The target was a peptidase inhibitor of family I36 from Streptomyces sp. CB02923.

Target sequence: MGAGPALAAPGAYVTVGYGINACESGKLCLYKDVNHNSRATHAVMLTNRNVNSLSNYEFDNKASSYVNRSGRVVTLYKGQLHKGAEMTLDPGNRARVFPTGWDDTITSIKFH

Starting minibinder sequence: QSEEERRLAREMGGMSLEEMRELVEKASKASGKEFDELAEELYKTHPSLFPKNDDKRSKKDIKKDMKEIVRVMRIRLKQMQEEQQ

The predicted pose of the binder on its target:
Amino acid sequence: MGAGPALAAPGAYVTVGYGINACESGKLCLYKDVNHNSRATHAVMLTNRNVNSLSNYEFDNKASSYVNRSGRVVTLYKGQLHKGAEMTLDPGNRARVFPTGWDDTITSIKFH
Amino acid sequence: QSEEERRLAREMGGMSLEEMRELVEKASKASGKEFDELAEELYKTHPSLFPKNDDKRSKKDIKKDMKEIVRVMRIRLKQMQEEQQ
Repeated sequence: MGAGPALAAPGAYVTVGYGINACESGKLCLYKDVNHNSRATHAVMLTNRNVNSLSNYEFDNKASSYVNRSGRVVTLYKGQLHKGAEMTLDPGNRARVFPTGWDDTITSIKFH
Repeated sequence: QSEEERRLAREMGGMSLEEMRELVEKASKASGKEFDELAEELYKTHPSLFPKNDDKRSKKDIKKDMKEIVRVMRIRLKQMQEEQQ
């Protein structure tokens, strides 16, 4: 890989934030709280690449809302290493809550 | 100051990288009352890290917010440190 902009944000990282605008362009964003952390300070997990385990960011089983600004189809998994039950997010999809049974279950992420 | 450090400060309520490191270190060593005081100070000095709420945010809620802020800052700082190695 060549030297991309040395000043670019990491491809995958966790931060604090709230609202849709906490999701950087080009990223899939998972928010720890519903409604994109609108009522409390909580973690936001951002990534533009596959994540084999959100536990590396202490974010496994934490996601309660999402924004897919990556421009790509993304699959979210209940298991590590892209295993277990899955759900697919089209580009631009966002939700203030996960479907029934999916809150606090996401553990890995795959981009397509 | 690198552009990544400036971006991090914007994400963390204007707090500099060194201020973040100091806060995390102090919070990791603080107990009970010391931790509560750190949380209340952060709420006063960097309110953008906390939800906007004109109703008095309770000390319990501020403490909970502080725990999450410190947890996330520690993870983020560790990742930045590993990237420098």

The structures and binding effects described here, however plausible, were computed rather than measured.

Our model estimated that Glu11Met/Arg57Gln/Ile75Tyr greatly diminished binding. In the starting binder, Glu11 hydrogen-bonded to target Tyr13, Arg57 grazed a target loop, and Ile75 rested against target Val14, Tyr57 and Glu58. The variant could not be placed reliably on the target, and no single substitution could be blamed.

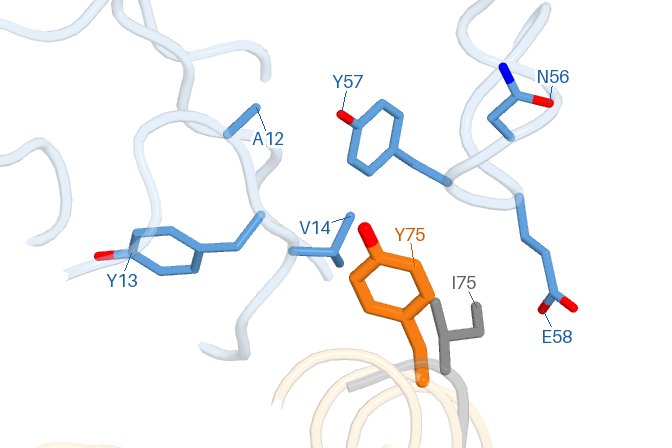
Ile75Tyr near target Val14, Tyr57 and Glu58, with the old side chain gray, the new one orange and target residues blue. Throughout, dashed lines are the polar contacts of just the one model drawn; only those that persist from model to model count as bonds in the text.

Arg57Pro, when placed in the starting design, shifted predicted binding very unfavorably. This loop arginine had only brushed target Arg39 and Ala40, yet no dependable complex emerged, suggesting that proline's rigid backbone distorted the binder loop.

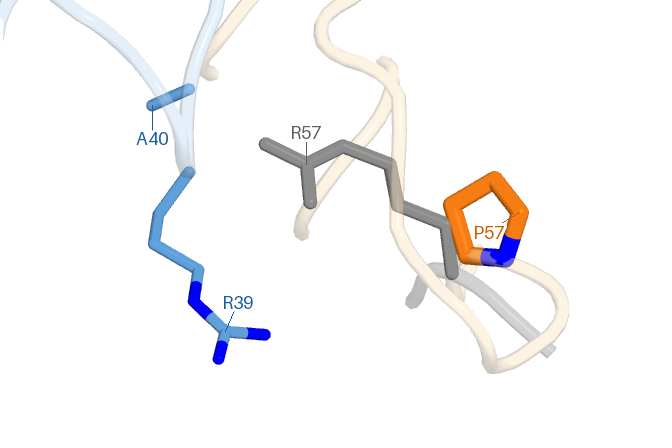
Arg57Pro, overlaid on the earlier pose, beside target Arg39 and Ala40.

The Arg57Ala variant was predicted to bind about as strongly as the starting design, which was retained. Alanine made no lasting target contact, so the arginine side chain seemed dispensable and the preceding loss specific to proline.

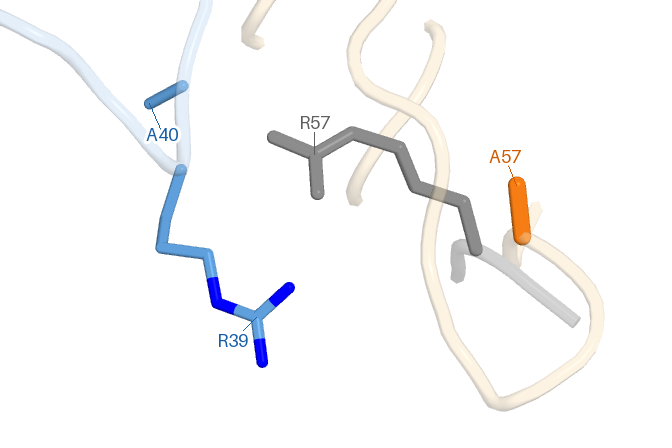
Arg57Ala beside target Arg39 and Ala40.

Relative to the starting design, Glu4Trp gave a roughly equivalent predicted binder and was not kept. Glu4, in helix 1, had skimmed target Leu7 and Pro10, and the larger tryptophan found no steady partner.

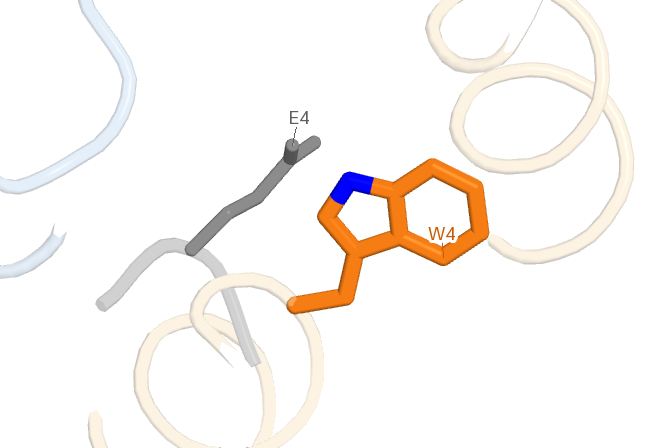
Glu4Trp, with the old binder overlaid on the new pose and no target residue close enough to draw.

With Pro51Leu/Glu68Pro/Arg76His in place, the modelled binder fell far short of the starting design and had no reliable placement. Pro51 had lain against target Arg39 and Ala40, Glu68 had formed a salt bridge with target Lys32, and Arg76 had leaned on target Tyr13. Proline may have disrupted helix 4, but any of the three substitutions could have contributed.

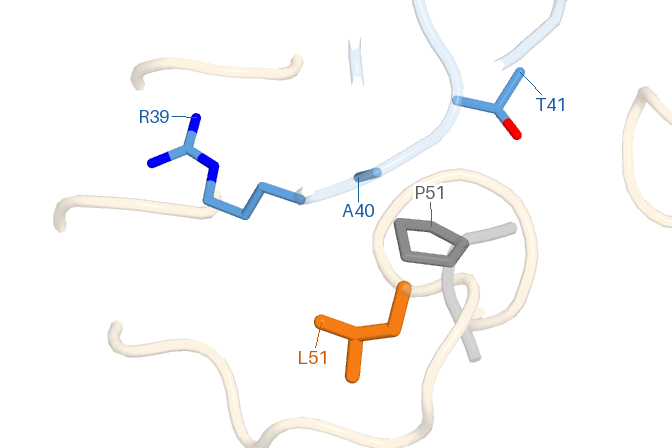
Pro51Leu beside target Arg39, Ala40 and Thr41.

Our model estimated that Ile75Tyr alone diminished binding, leaving the bound arrangement uncertain. The compact isoleucine in helix 4 presumably fitted against target Val14, Tyr57 and Glu58 better than a bulky aromatic ring could.

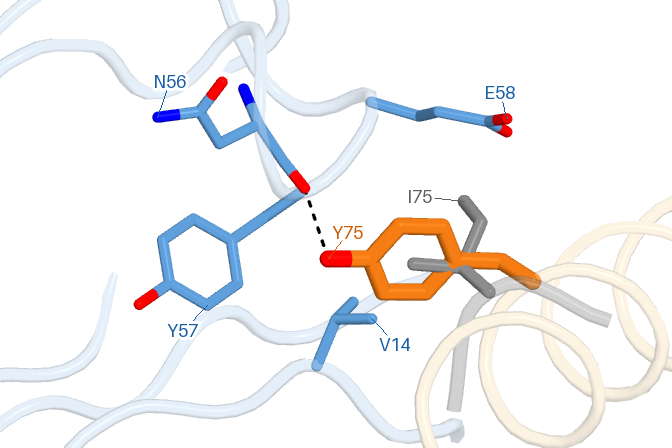
Ile75Tyr near target Val14, Asn56, Tyr57 and Glu58.

Gly32Asp/Pro51Phe/Arg57Lys, when placed in the starting design, shifted predicted binding favorably and gave the best design so far. Phe51 extended the binder loop's contacts to target Tyr18, Ser38 and Thr41, and both its backbone and binder Asp65 hydrogen-bonded to that threonine, although binder Arg71 lost its salt bridge to target Glu58. Neither Asp32 nor Lys57 touched the target steadily, but their effects were not separated from that of Phe51.

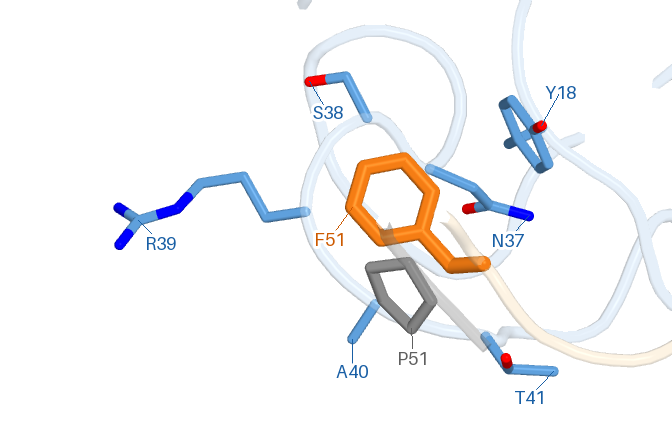
Pro51Phe beside target Tyr18 and Asn37 through Thr41.

The Met12Phe/Glu18Arg/Phe51Pro variant was expected to bind more strongly still and was carried forward. Phe12 settled against target Val16, a suitable nonpolar partner, whereas methionine had only grazed target Thr15. Arg18, in helix 2, made no steady contact. The restored Pro51 kept the broader footprint, which therefore did not require phenylalanine, and the backbones of binder Ser48 and Leu49 gained hydrogen bonds to target Tyr18 and Thr41, respectively.

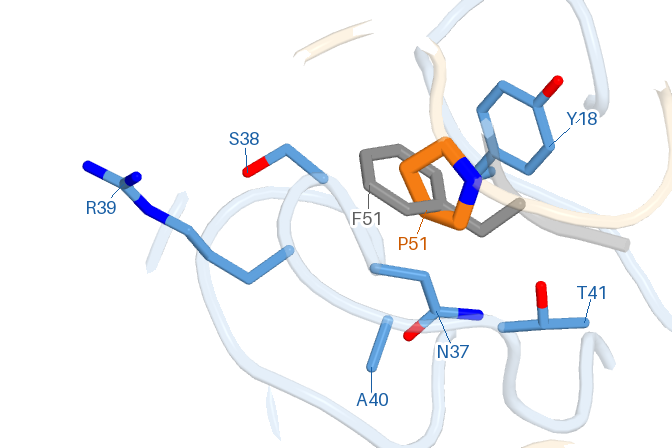
Phe51Pro beside target Tyr18 and Asn37 through Thr41.

Relative to the best design so far, Ser48Val/Arg76Asp/Gln84Ile made a much poorer predicted binder, with no trustworthy complex. Aspartate may have been too short to replace Arg76 against target Tyr13, and branched valine may have disturbed the backbone hydrogen bond from Ser48 to target Tyr18. Binder Gln84 had made no steady contact.

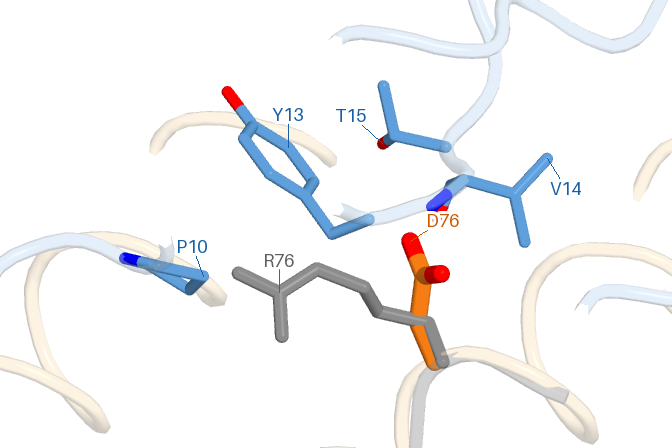
Arg76Asp, overlaid on the earlier pose, near target Pro10, Tyr13, Val14 and Thr15.

With Arg7His/Pro51Ala/Arg76Ala in place, the binder was computed to underperform the best design so far by a wide margin. His7 gained a hydrogen bond to target Tyr13, but Ala76 no longer reached that ring, and Ala51 lost contact with target Ser38 and Arg39. The reduced packing of the two alanines plausibly outweighed the new contacts.

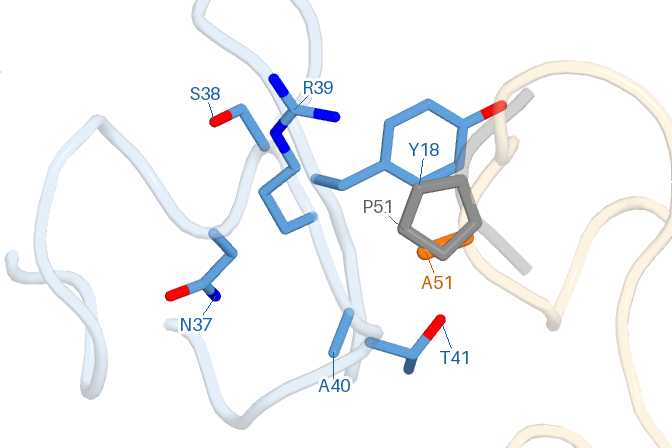
Pro51Ala beside target Tyr18 and Asn37 through Thr41.

Our model estimated that Glu11Pro/Ile69Met/Ile75Asp sharply diminished binding, and the variant could not be positioned with confidence. Glu11 had hydrogen-bonded to target Thr15, Ile69 had touched target Thr41, and Ile75 had met target Val14 and Glu58. Proline within helix 1 and a negative charge facing target Glu58 were both possible causes.

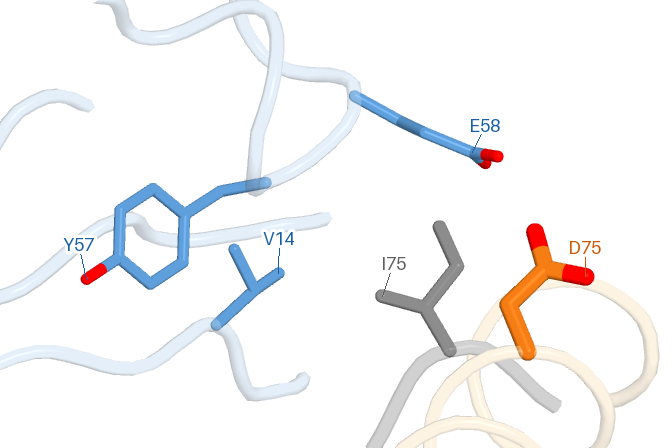
Ile75Asp near target Val14, Tyr57 and Glu58.

Glu4Ala, when placed in the best design so far, left predicted binding about where it was and was not adopted. It removed a glancing contact with target Pro10, and, like tryptophan earlier, suggested that this position mattered little.

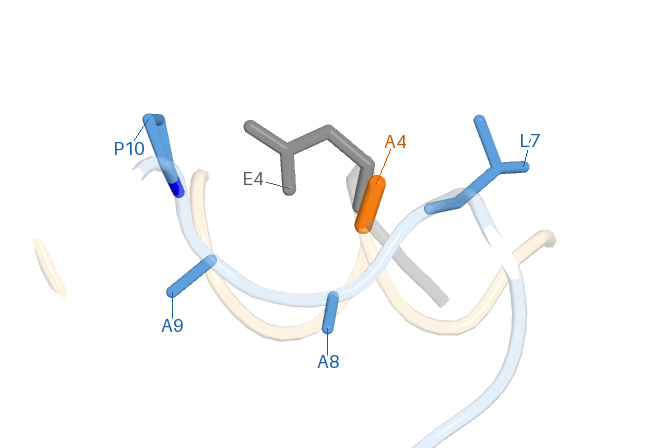
Glu4Ala near target Leu7 through Pro10.

The Glu22Arg variant was predicted to bind about as strongly as the best design so far and was also set aside. Neither side chain at this helix 2 position engaged the target, which probably explained why the charge reversal was tolerated.

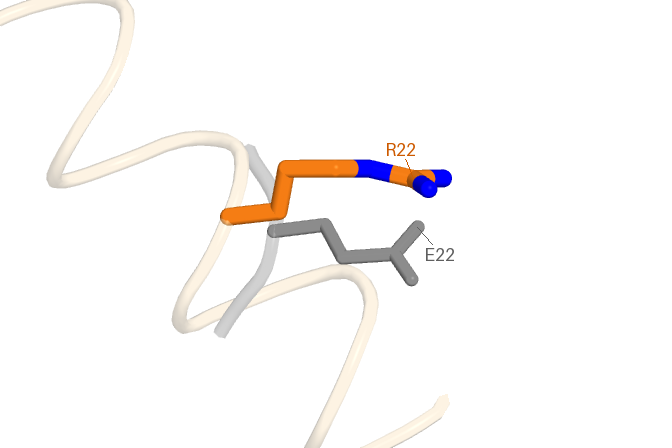
Glu22Arg, with no target residue close enough to draw.

Relative to the best design so far, Arg7His/Glu11Gln/Glu82Lys made a comparable modelled binder and was not kept. His7 hydrogen-bonded to target Tyr13 and Glu24, Gln11 preserved the bond to target Thr15, and Lys82 had no steady partner. Binder Gln79, however, lost its contacts with target Ala12 and Tyr13, so gains and losses may have cancelled.

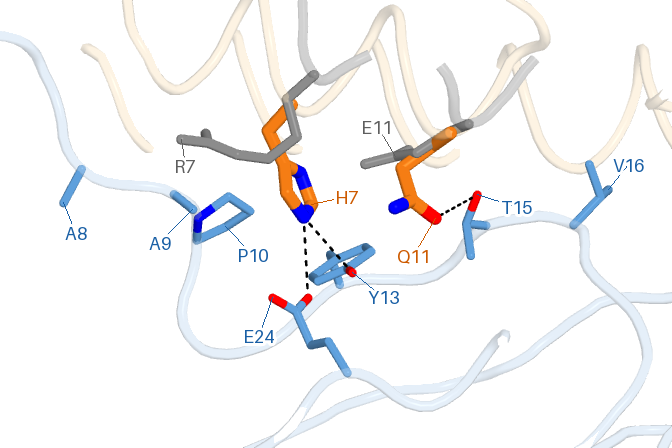
Arg7His/Glu11Gln near target Ala9, Pro10, Tyr13, Thr15 and Glu24.

With Arg71His/Arg76Tyr/Glu83Val in place, the binder was predicted to trail far behind the best design so far and lacked a credible bound arrangement. Replacing Arg71 removed a like charge near target Lys32, but any relief was evidently insufficient. Glu83 had scarcely met target Pro10, while Arg76 had rested on target Tyr13, making its replacement a recurring but unproven suspect.

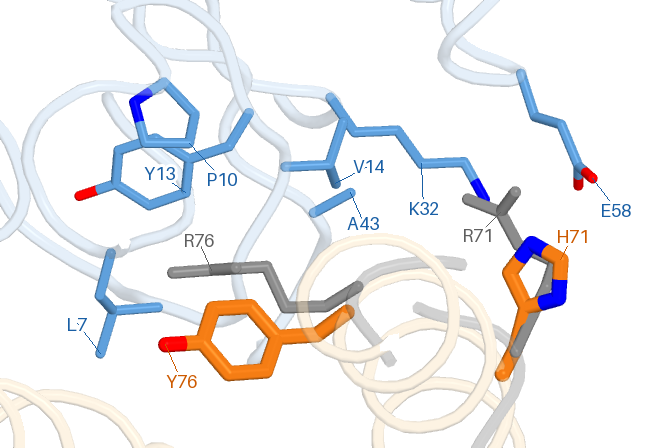
Arg71His/Arg76Tyr near target Pro10, Tyr13, Lys32 and Glu58.

Our model estimated that Arg7Gln boosted binding, and it was kept. Arginine in helix 1 had touched target Ala9, whereas glutamine lay against both Ala8 and Ala9, and binder Arg76 gained contact with target Pro10. A shorter, neutral side chain may have sat more comfortably against this nonpolar stretch.

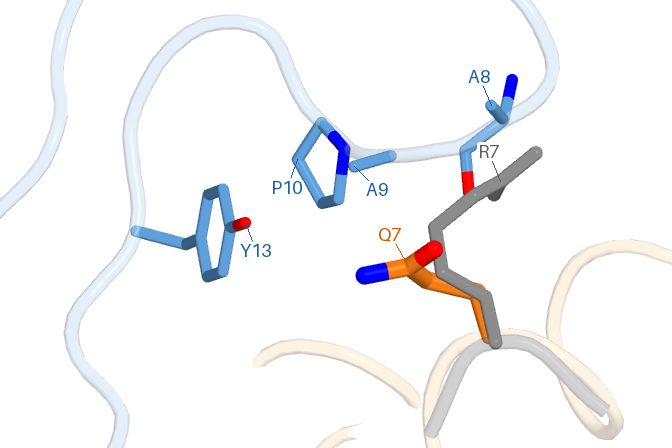
Arg7Gln near target Ala8, Ala9, Pro10 and Tyr13.

The best design overall carried Arg7Gln/Met12Phe/Glu18Arg/Gly32Asp/Arg57Lys. It was predicted to bind far better than the starting design, through a confidently modelled interface.

Final sequence: QSEEERQLAREFGGMSLREMRELVEKASKASDKEFDELAEELYKTHPSLFPKNDDKKSKKDIKKDMKEIVRVMRIRLKQMQEEQQ

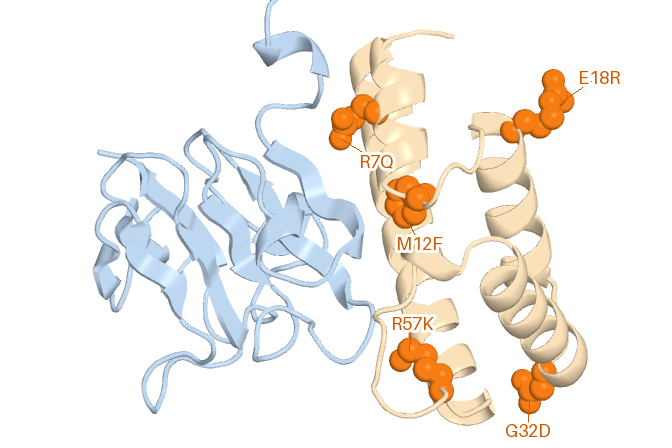
The final complex, with the target pale blue, the binder pale orange and side chains that differ from the start as orange spheres.

Overall, the predictions favored a binder whose helix 4 laid compact nonpolar side chains on the target: Val72 on the strand from Val14 to Val16, Ile75 on Val14, and Ile69 on Thr41. Longer polar side chains surrounded them, with Glu68 and Arg71 forming salt bridges to target Lys32 and Glu58, respectively, Arg76 lying on target Pro10 and Tyr13, and Gln79 bonding to the backbone of target Ala12. The binder loop from Ser48 to Phe50 offered backbone hydrogen bonds to target Tyr18 and Thr41, supported by Asp65, and either proline or phenylalanine at position 51 covered the adjoining target loop. Nearer the binder's amino terminus, the predictions favored glutamine at position 7, the only gain traced to a single substitution, and were consistent with a hydrogen-bonding residue at 11 and phenylalanine at 12. Positions 4 and 22 tolerated the substitutions tried.

The predictions disfavored tyrosine at binder position 75 and proline at 57. Replacing Arg76, placing proline in the contacting helices, or using aspartate at 75 or leucine or alanine at 51 also accompanied large predicted losses, although each was tested only alongside other substitutions.